# Designing a nanobody against an Smr/MutS family protein

A glutamate juts from a helix of our target, an Smr/MutS family protein from the Terrabacteria group. The starting nanobody surrounds it with hydrogen bonds from CDR2, while CDR3 lies along a nearby strand.

Target: MKKMHEDIFIKNYPTLDLHGYDRDTASLIVNEFISDNHKLQNHNLVIIHGIGSGIVRKAVYETLLANELVLEYKLHNYNLGMTIVKIK

Starting nanobody: EVQLLESGGGEVQPGGSLRLSCAASGFTYTYSVDSWYRQAPGKQREWVSTISLNLSPKYAESVKGRFTISRDNAKNTLYLQMSSLRAEDTAVYYCAKRVTDDFNGGWEILREYWGQGTLVTVKP

Backbone model:
Amino acid sequence: MKKMHEDIFIKNYPTLDLHGYDRDTASLIVNEFISDNHKLQNHNLVIIHGIGSGIVRKAVYETLLANELVLEYKLHNYNLGMTIVKIK
Amino acid sequence: EVQLLESGGGEVQPGGSLRLSCAASGFTYTYSVDSWYRQAPGKQREWVSTISLNLSPKYAESVKGRFTISRDNAKNTLYLQMSSLRAEDTAVYYCAKRVTDDFNGGWEILREYWGQGTLVTVKP
Repeated sequence: MKKMHEDIFIKNYPTLDLHGYDRDTASLIVNEFISDNHKLQNHNLVIIHGIGSGIVRKAVYETLLANELVLEYKLHNYNLGMTIVKIK
Repeated sequence: EVQLLESGGGEVQPGGSLRLSCAASGFTYTYSVDSWYRQAPGKQREWVSTISLNLSPKYAESVKGRFTISRDNAKNTLYLQMSSLRAEDTAVYYCAKRVTDDFNGGWEILREYWGQGTLVTVKP
């Protein structure tokens, strides 16, 4: 039987909030966030990109796709303004 | 099966120009991040440039101002316009395509595809 949703654990994950950034700045900050957490051996991260037009979300996804440390990611099932990221 | 094929390599004098192409076939994913890498004899493969749909192209410091990455999504072809070529640009150039595949409850799993390489030689 599958245990409770990952929502219980998400509030403990390192979290990056990207409100107010443009696409290219958001990309730089995301890569920095991933690099720092890789060094700290934090393997599950949260990125808050908002819902809006999806411009920041798409920039985040392209950044994750380009980053060698990223294993997989998933849009949150209920909060569509955030994405859960698994890294090496 | 996804296949990437580089072309456009060859010999050129210092200061010359070449345009590399990377044609993708068998690709069914609508979203990718595309990159050029290079490997000189006896050295490790190094990143050159990356392009995506929504972000500004990125370049290694050693090629900024001389190389321009572009792609034609309708032709599924990636390009690298190289100018002001120098001897240190001599290498086998590879294209790489990174995509996601939807897995197991909506997780996006990253997959990476590489071409076979095309040789660029800048004469001394």

That glutamate is target E62. Numbering runs sequentially along each chain, without an antibody scheme. Every structure and binding effect here is a model's prediction, presumably sensible but never measured. Each mutant is built on, and compared with, the best design so far, called the template.

## T100->P + E108->L

Problem: What happens when CDR3 trades two polar side chains for nonpolar ones?

Solution: The pair is predicted to be harmless but brings no gain, so the template stays. P100 still touches target L65 but leaves Y73. L108 keeps the backbone hydrogen bond to target Y73, which does not need a glutamate side chain.

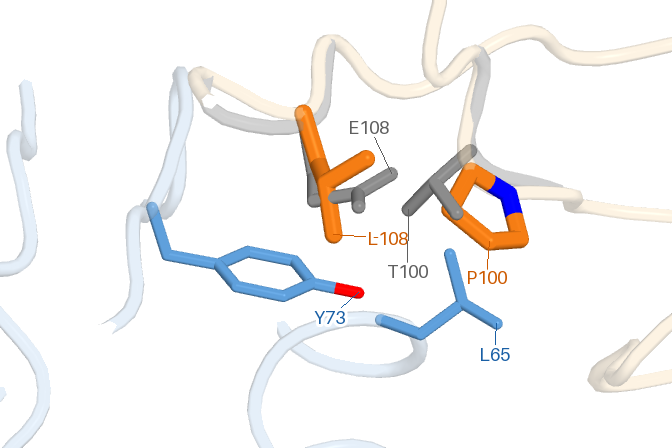
T100->P + E108->L beside target L65 and Y73, with old side chains gray, new ones orange and target residues blue. Here and below, any dashes link polar atoms that lie close in one sampled model; a bond that most other predictions lack is treated as absent in the text.

## N54->K + E108->L

Problem: Does a lysine near target E62 suit the site, alongside leucine at 108?

Solution: Predicted affinity is lower. The template's N54 hydrogen-bonds to target E62 and, through its backbone, R23. Lysine may be too long for that arrangement, but the mutant has no reliable pose to check.

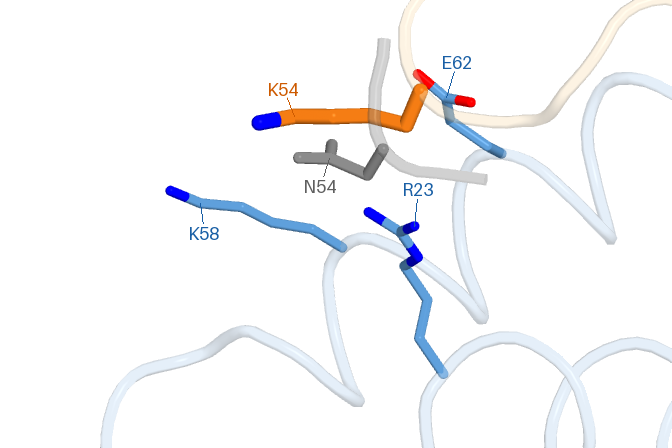
N54->K near target R23, K58 and E62.

## S56->K + G105->W

Problem: How do two small residues respond to enlargement?

Solution: The calculation disfavors this mutant and cannot place it with confidence. In the template, S56 hydrogen-bonds to target D24, and the G105 backbone to target K74. Either bulky replacement could disturb these bonds, despite lysine's complementary charge to D24.

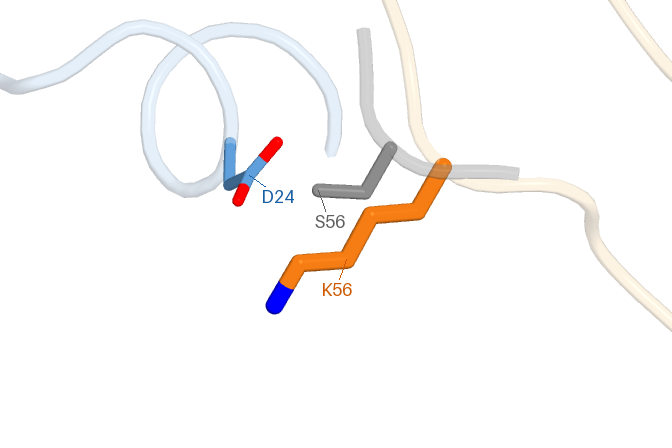
S56->K beside target D24.

## L55->Y + E108->D

Problem: What about an aromatic ring in CDR2 and a shorter acid in CDR3?

Solution: Together they are predicted to be harmful. L55 nestles among target R23, D24, S27 and A59, where tyrosine may be too large. The mutant's pose is uncertain, so this remains a guess.

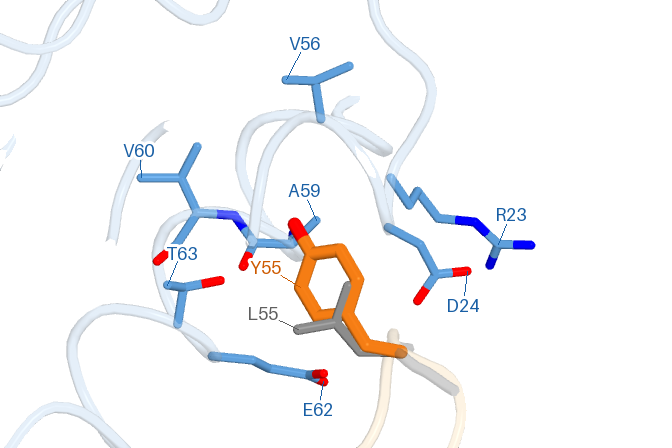
L55->Y laid onto the template's pose, near target R23, D24, A59 and E62.

## N54->P + L55->K

Problem: Can CDR2 take a proline followed by a lysine?

Solution: Predicted affinity drops, and no trustworthy pose emerges. Both original residues hydrogen-bond to target E62 through their backbones. Proline lacks the amide hydrogen for such a bond, and lysine would bring positive charge near target R23, so either could be responsible.

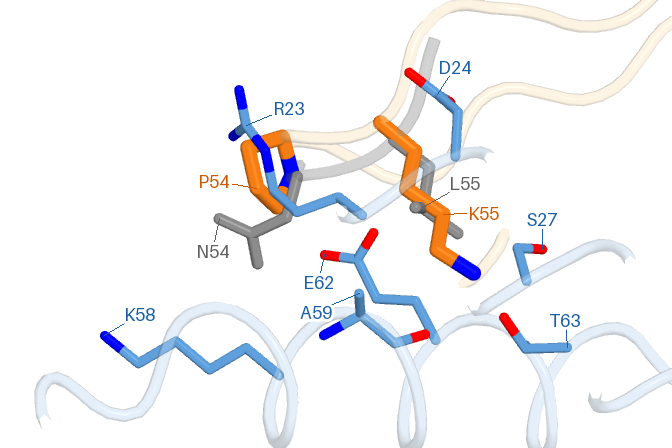
N54->P + L55->K laid onto the template's pose, near target R23, D24, K58 and E62.

## I109->R + L110->P

Problem: What follows when two hydrophobic CDR3 residues become arginine and proline?

Solution: Predicted affinity is much higher, and this mutant becomes the template. Where I109 merely rested against target E72, R109 forms a salt bridge. P110 holds on to target L65 and Y73, gives up V70, and may stiffen the loop. Elsewhere, binder N54 gains contact with target K58, and binder T100 loses target Y73. The charge pairing is an appealing explanation, but the replacements are not tested separately.

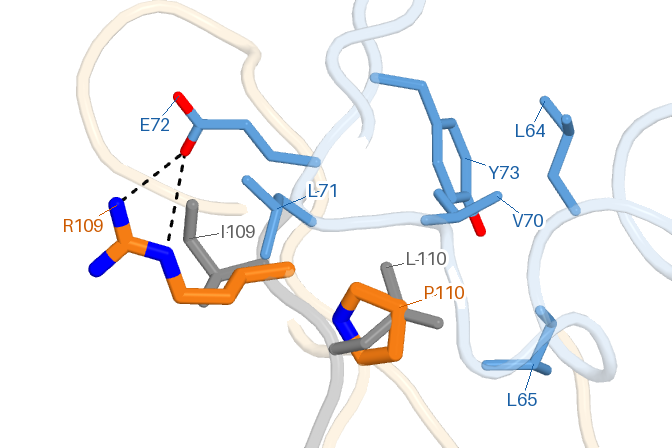
I109->R + L110->P with target L65, V70, E72 and Y73.

## Y31->I + S52->L + L53->P + L55->G

Problem: How does a broad rewrite of CDR2 fare, together with one CDR1 replacement?

Solution: It is strongly disfavored by the calculation. Y31 had touched target R57, K58 and Y61, S52 had bonded to target E62, and L55 had leaned on target R23, S27 and A59. None of their replacements keeps a lasting contact. P53 touches E62 without its predecessor's hydrogen bond, so much of the grip on that helix seems gone.

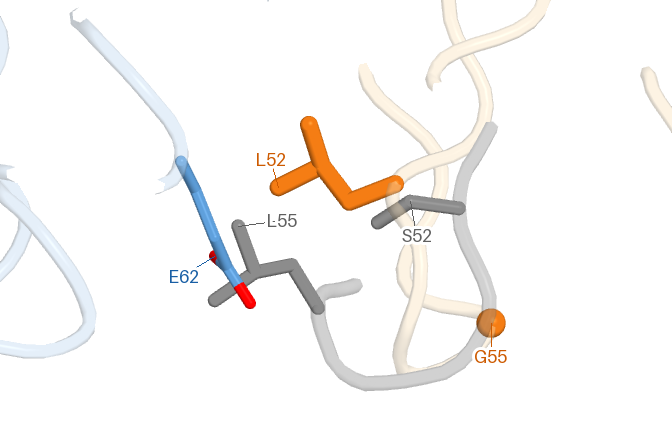
S52->L + L55->G near target E62, with the old binder laid onto the new pose.

## V33->F + S52->N

Problem: Is there room for larger side chains around target E62?

Solution: Predicted affinity falls sharply. F33 keeps target L65 and A66 but loses E62, which N52 only grazes. Binder L53 also loses its bond to E62, and binder L55 slips off target S27 and A59. New CDR3 contacts, including a salt bridge from D102 to target R57, apparently cannot compensate.

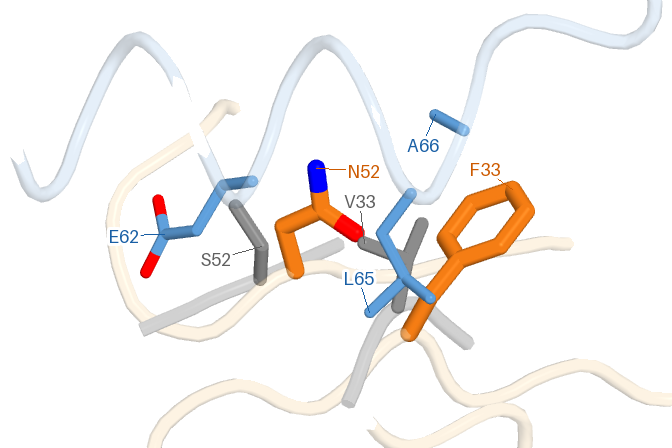
V33->F + S52->N with target E62, L65 and A66.

## L55->H + E108->S

Problem: What do histidine at 55 and serine at 108 bring?

Solution: The pair is predicted to be harmful. H55 gains hydrogen bonds to target D24, T63 and the A59 backbone, but leaves S27, and binder S56 loses its backbone bond to D24. S108 keeps its hold on target Y73. The new bonds may not repay the cost of stripping water from polar groups.

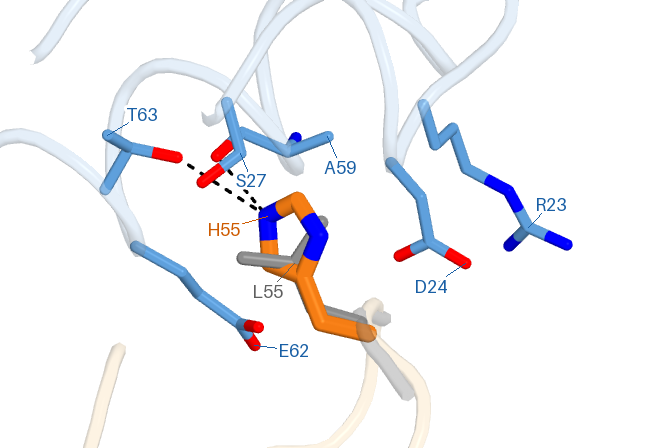
L55->H among target R23, D24, S27, A59 and T63.

## S52->Y + E108->F

Problem: Does an extra aromatic ring in both CDR2 and CDR3 matter?

Solution: Predicted affinity is about the same, and the template stays. F108 reaches target Y61 as well as Y73. Y52 lies against target E62 and A66, but the side-chain hydrogen bonds from binder positions 52 and 54 to E62 disappear. Gains and losses may cancel.

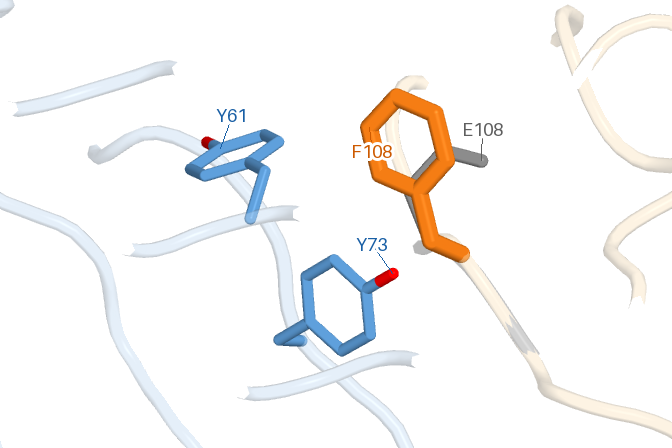
E108->F beside target Y61 and Y73.

## L53->P + E108->L

Problem: What if leucine at 108 is paired with proline at 53?

Solution: The calculation favors this mutant, which becomes the template. L108 adds contact with target Y61 while keeping its backbone bond to Y73, and a nonpolar side chain suits those rings. P53 exchanges a backbone bond to target E62 for packing, perhaps while steadying the loop. Neither replacement can claim the gain alone.

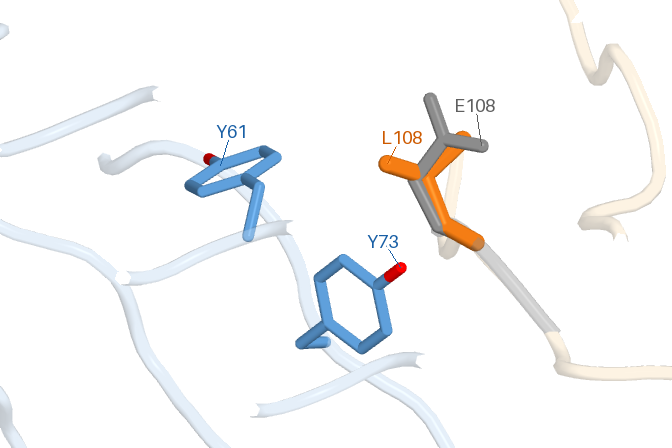
E108->L beside target Y61 and Y73.

## R98->M + W107->N

Problem: Can two large CDR3 residues be made smaller?

Solution: This is predicted to be very harmful, and the pose becomes unreliable. In the template, W107 spreads across target E72, Y73, K74, I84 and K86, a surface asparagine could hardly cover. Methionine, meanwhile, cannot reproduce the hydrogen bond from R98 to the backbone of target L65.

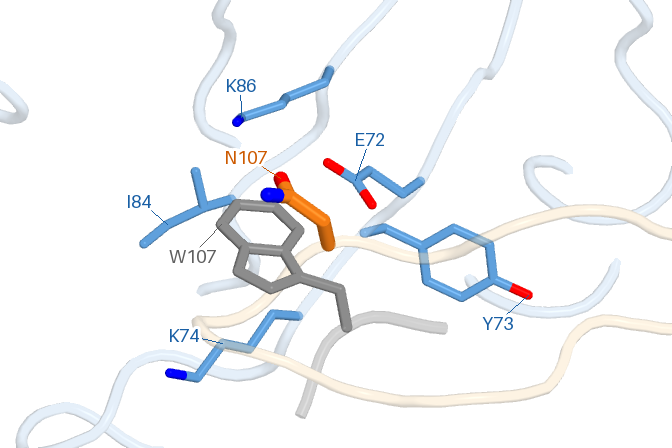
W107->N laid onto the template's pose, with target E72, Y73, K74, I84 and K86.

## Y31->I + N54->S + T100->P + F103->G

Problem: What comes of changing all three loops at once?

Solution: The combination is predicted to be helpful and is carried forward as the template. S54 preserves the hydrogen bonds to target E62 with a smaller side chain. P100 settles against target L65, which T100 only brushed. Neither I31 nor G103 makes a stable target contact, so the contacts do not reveal which replacement matters.

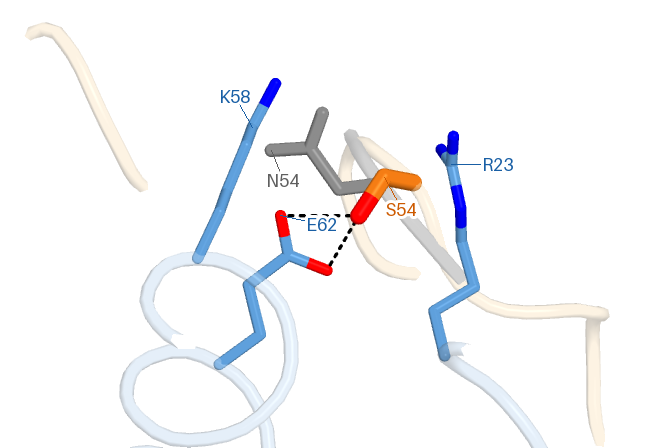
N54->S with target R23, K58 and E62.

## L108->I + P110->F

Problem: Does shape matter when both positions stay nonpolar?

Solution: Predicted affinity is lower. I108, branched closer to the backbone, keeps target Y73 but no longer reaches Y61. F110 only skims target L65 and V70, whereas proline sat against L65 and Y73. Fit seems to count for more than greasiness.

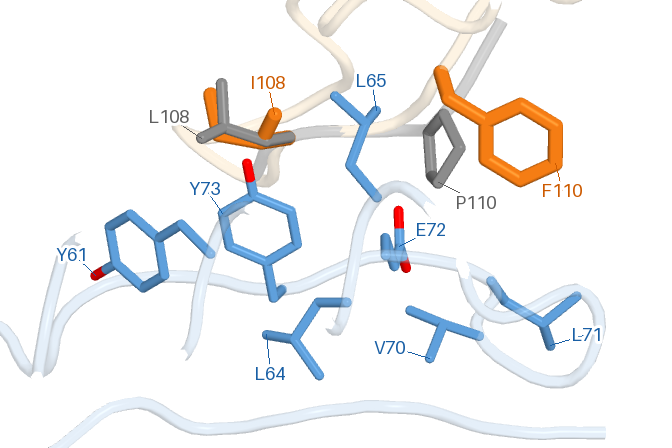
L108->I + P110->F with target Y61, L65, V70 and Y73.

## S52->L + L55->G + S56->T + E112->D

Problem: How do three CDR2 replacements fare alongside a shorter acid in CDR3?

Solution: They are disfavored by the calculation. L52 touches target E62 but cannot offer serine's hydroxyl. G55 and T56 lose the template's contacts, including those with target R23, D24, S27 and A59. Binder position 112 has no regular partner on the target before or after.

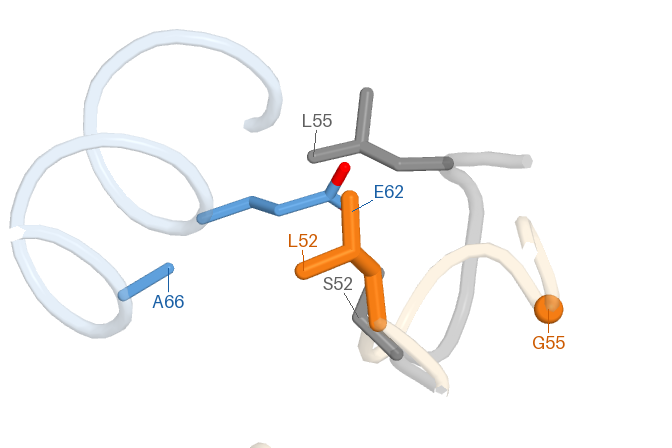
S52->L + L55->G near target E62 and A66, with the old binder laid onto the new pose.

## I31->V + S56->D

Problem: What happens with an acid facing target D24 and a smaller residue at 31?

Solution: The change is predicted to be harmless, though it does not displace the template. D56 loses serine's side-chain bond and puts like charges close together, yet keeps the backbone bond to target D24, which may be enough. V31 makes only glancing contact with target L65.

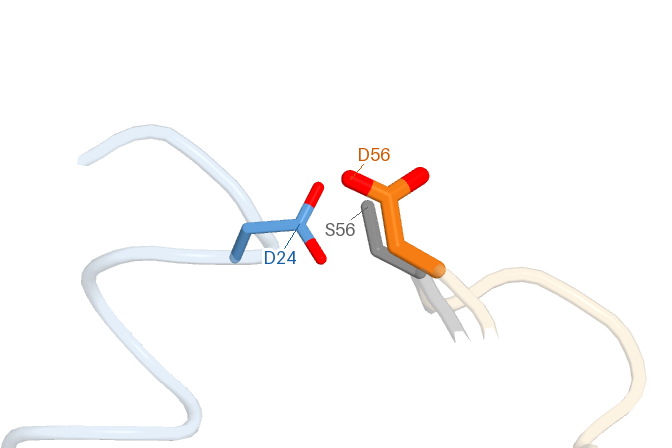
S56->D beside target D24.

## I31->V + S56->H + R98->W + W107->Q

Problem: Can tryptophan move from 107 to 98 while positions 31 and 56 also change?

Solution: Predicted affinity is far lower, with no dependable pose. As with R98->M + W107->N, the binder gives up both the broad ring over the target's strands and the arginine bonded to target L65. That shared loss is the likeliest cause.

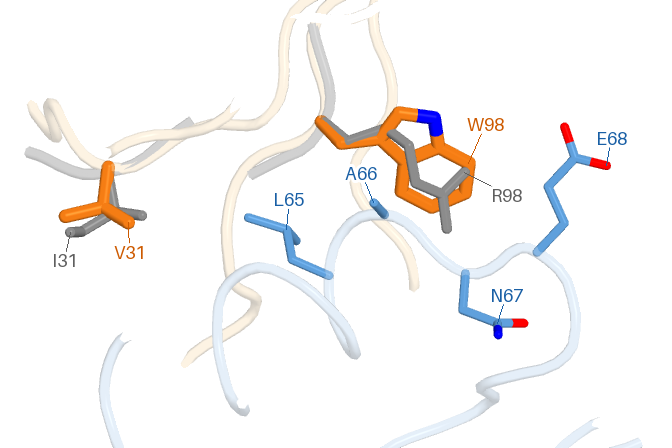
R98->W + I31->V laid onto the template's pose, near target L65, A66, N67 and E68.

## P53->H + L55->N

Problem: How does a more polar CDR2 behave?

Solution: The calculation strongly disfavors it. H53 still touches target E62, but N55 loses leucine's contacts with target R23, S27, A59 and E62. Binder V33 and S52 also let go of E62, suggesting that the disturbance spreads.

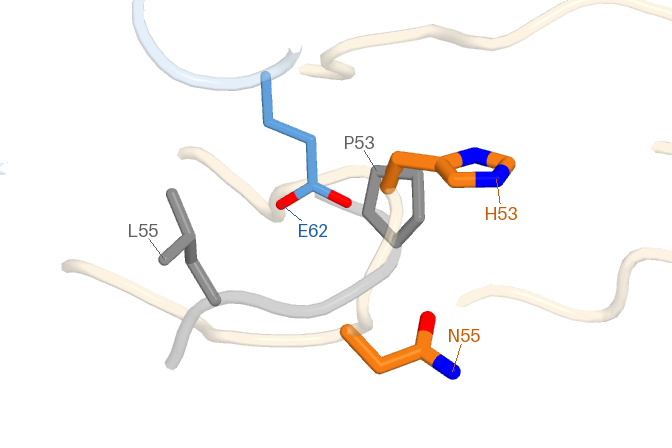
P53->H + L55->N near target E62, with the old binder laid onto the new pose.

## S52->L + L55->G

Problem: What do these two replacements do without their earlier companions?

Solution: On their own they are predicted to be harmful. L52 loses the hydrogen bond to target E62, and G55 has no lasting contact. Even the unchanged binder S56 loses its bonds to target D24, so L55 may help position its neighbor.

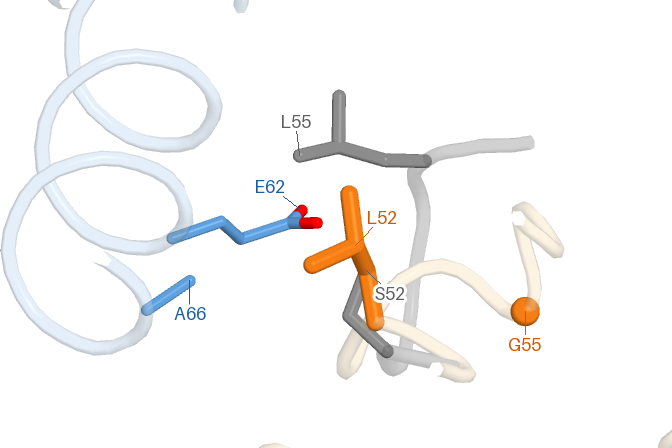
S52->L + L55->G beside target E62 and A66, with the old binder laid onto the new pose.

## The final design

The best design carries Y31->I + L53->P + N54->S + T100->P + F103->G + E108->L + I109->R + L110->P. Its predicted affinity is much higher than the starting nanobody's, and its interface is modelled with confidence.

Final nanobody: EVQLLESGGGEVQPGGSLRLSCAASGFTYTISVDSWYRQAPGKQREWVSTISPSLSPKYAESVKGRFTISRDNAKNTLYLQMSSLRAEDTAVYYCAKRVPDDGNGGWLRPREYWGQGTLVTVKP

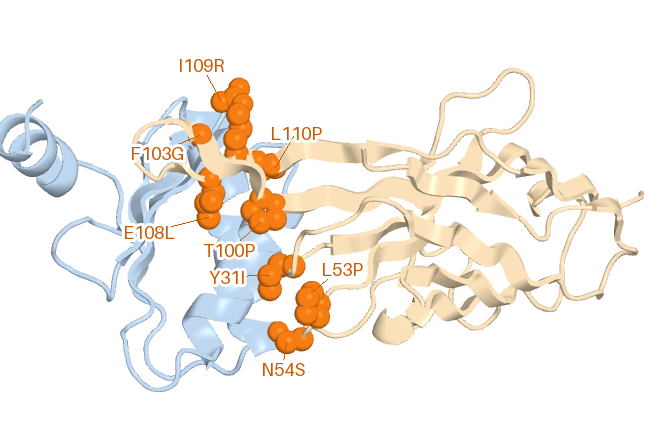
The final complex, with the target pale blue, the binder pale orange and side chains that differ from the start as orange spheres.

## What this target wants

Around target E62, the predictions favor compact binder residues: V33 and P53 for packing, S52 and S54 for hydrogen bonds. They also favor leucine at 55, against target R23, S27 and A59. Position 56 bonds to target D24 and accepts serine or aspartate.

In CDR3, the favored arrangement has a broad aromatic W107 over the target's strands, L108 against target Y61 and Y73, and a positive R109 opposite target E72. Binder R98, P100 and P110 gather around target L65.

The predictions argue against replacing L55, removing R98 and W107 together, enlarging 33 and 52 together, or reshaping L108 and P110 together. Since every mutant combines replacements, the lessons for single positions are inferences. The recurring one is that a new hydrogen bond or salt bridge is no guarantee of higher predicted affinity when existing contacts are lost along the way.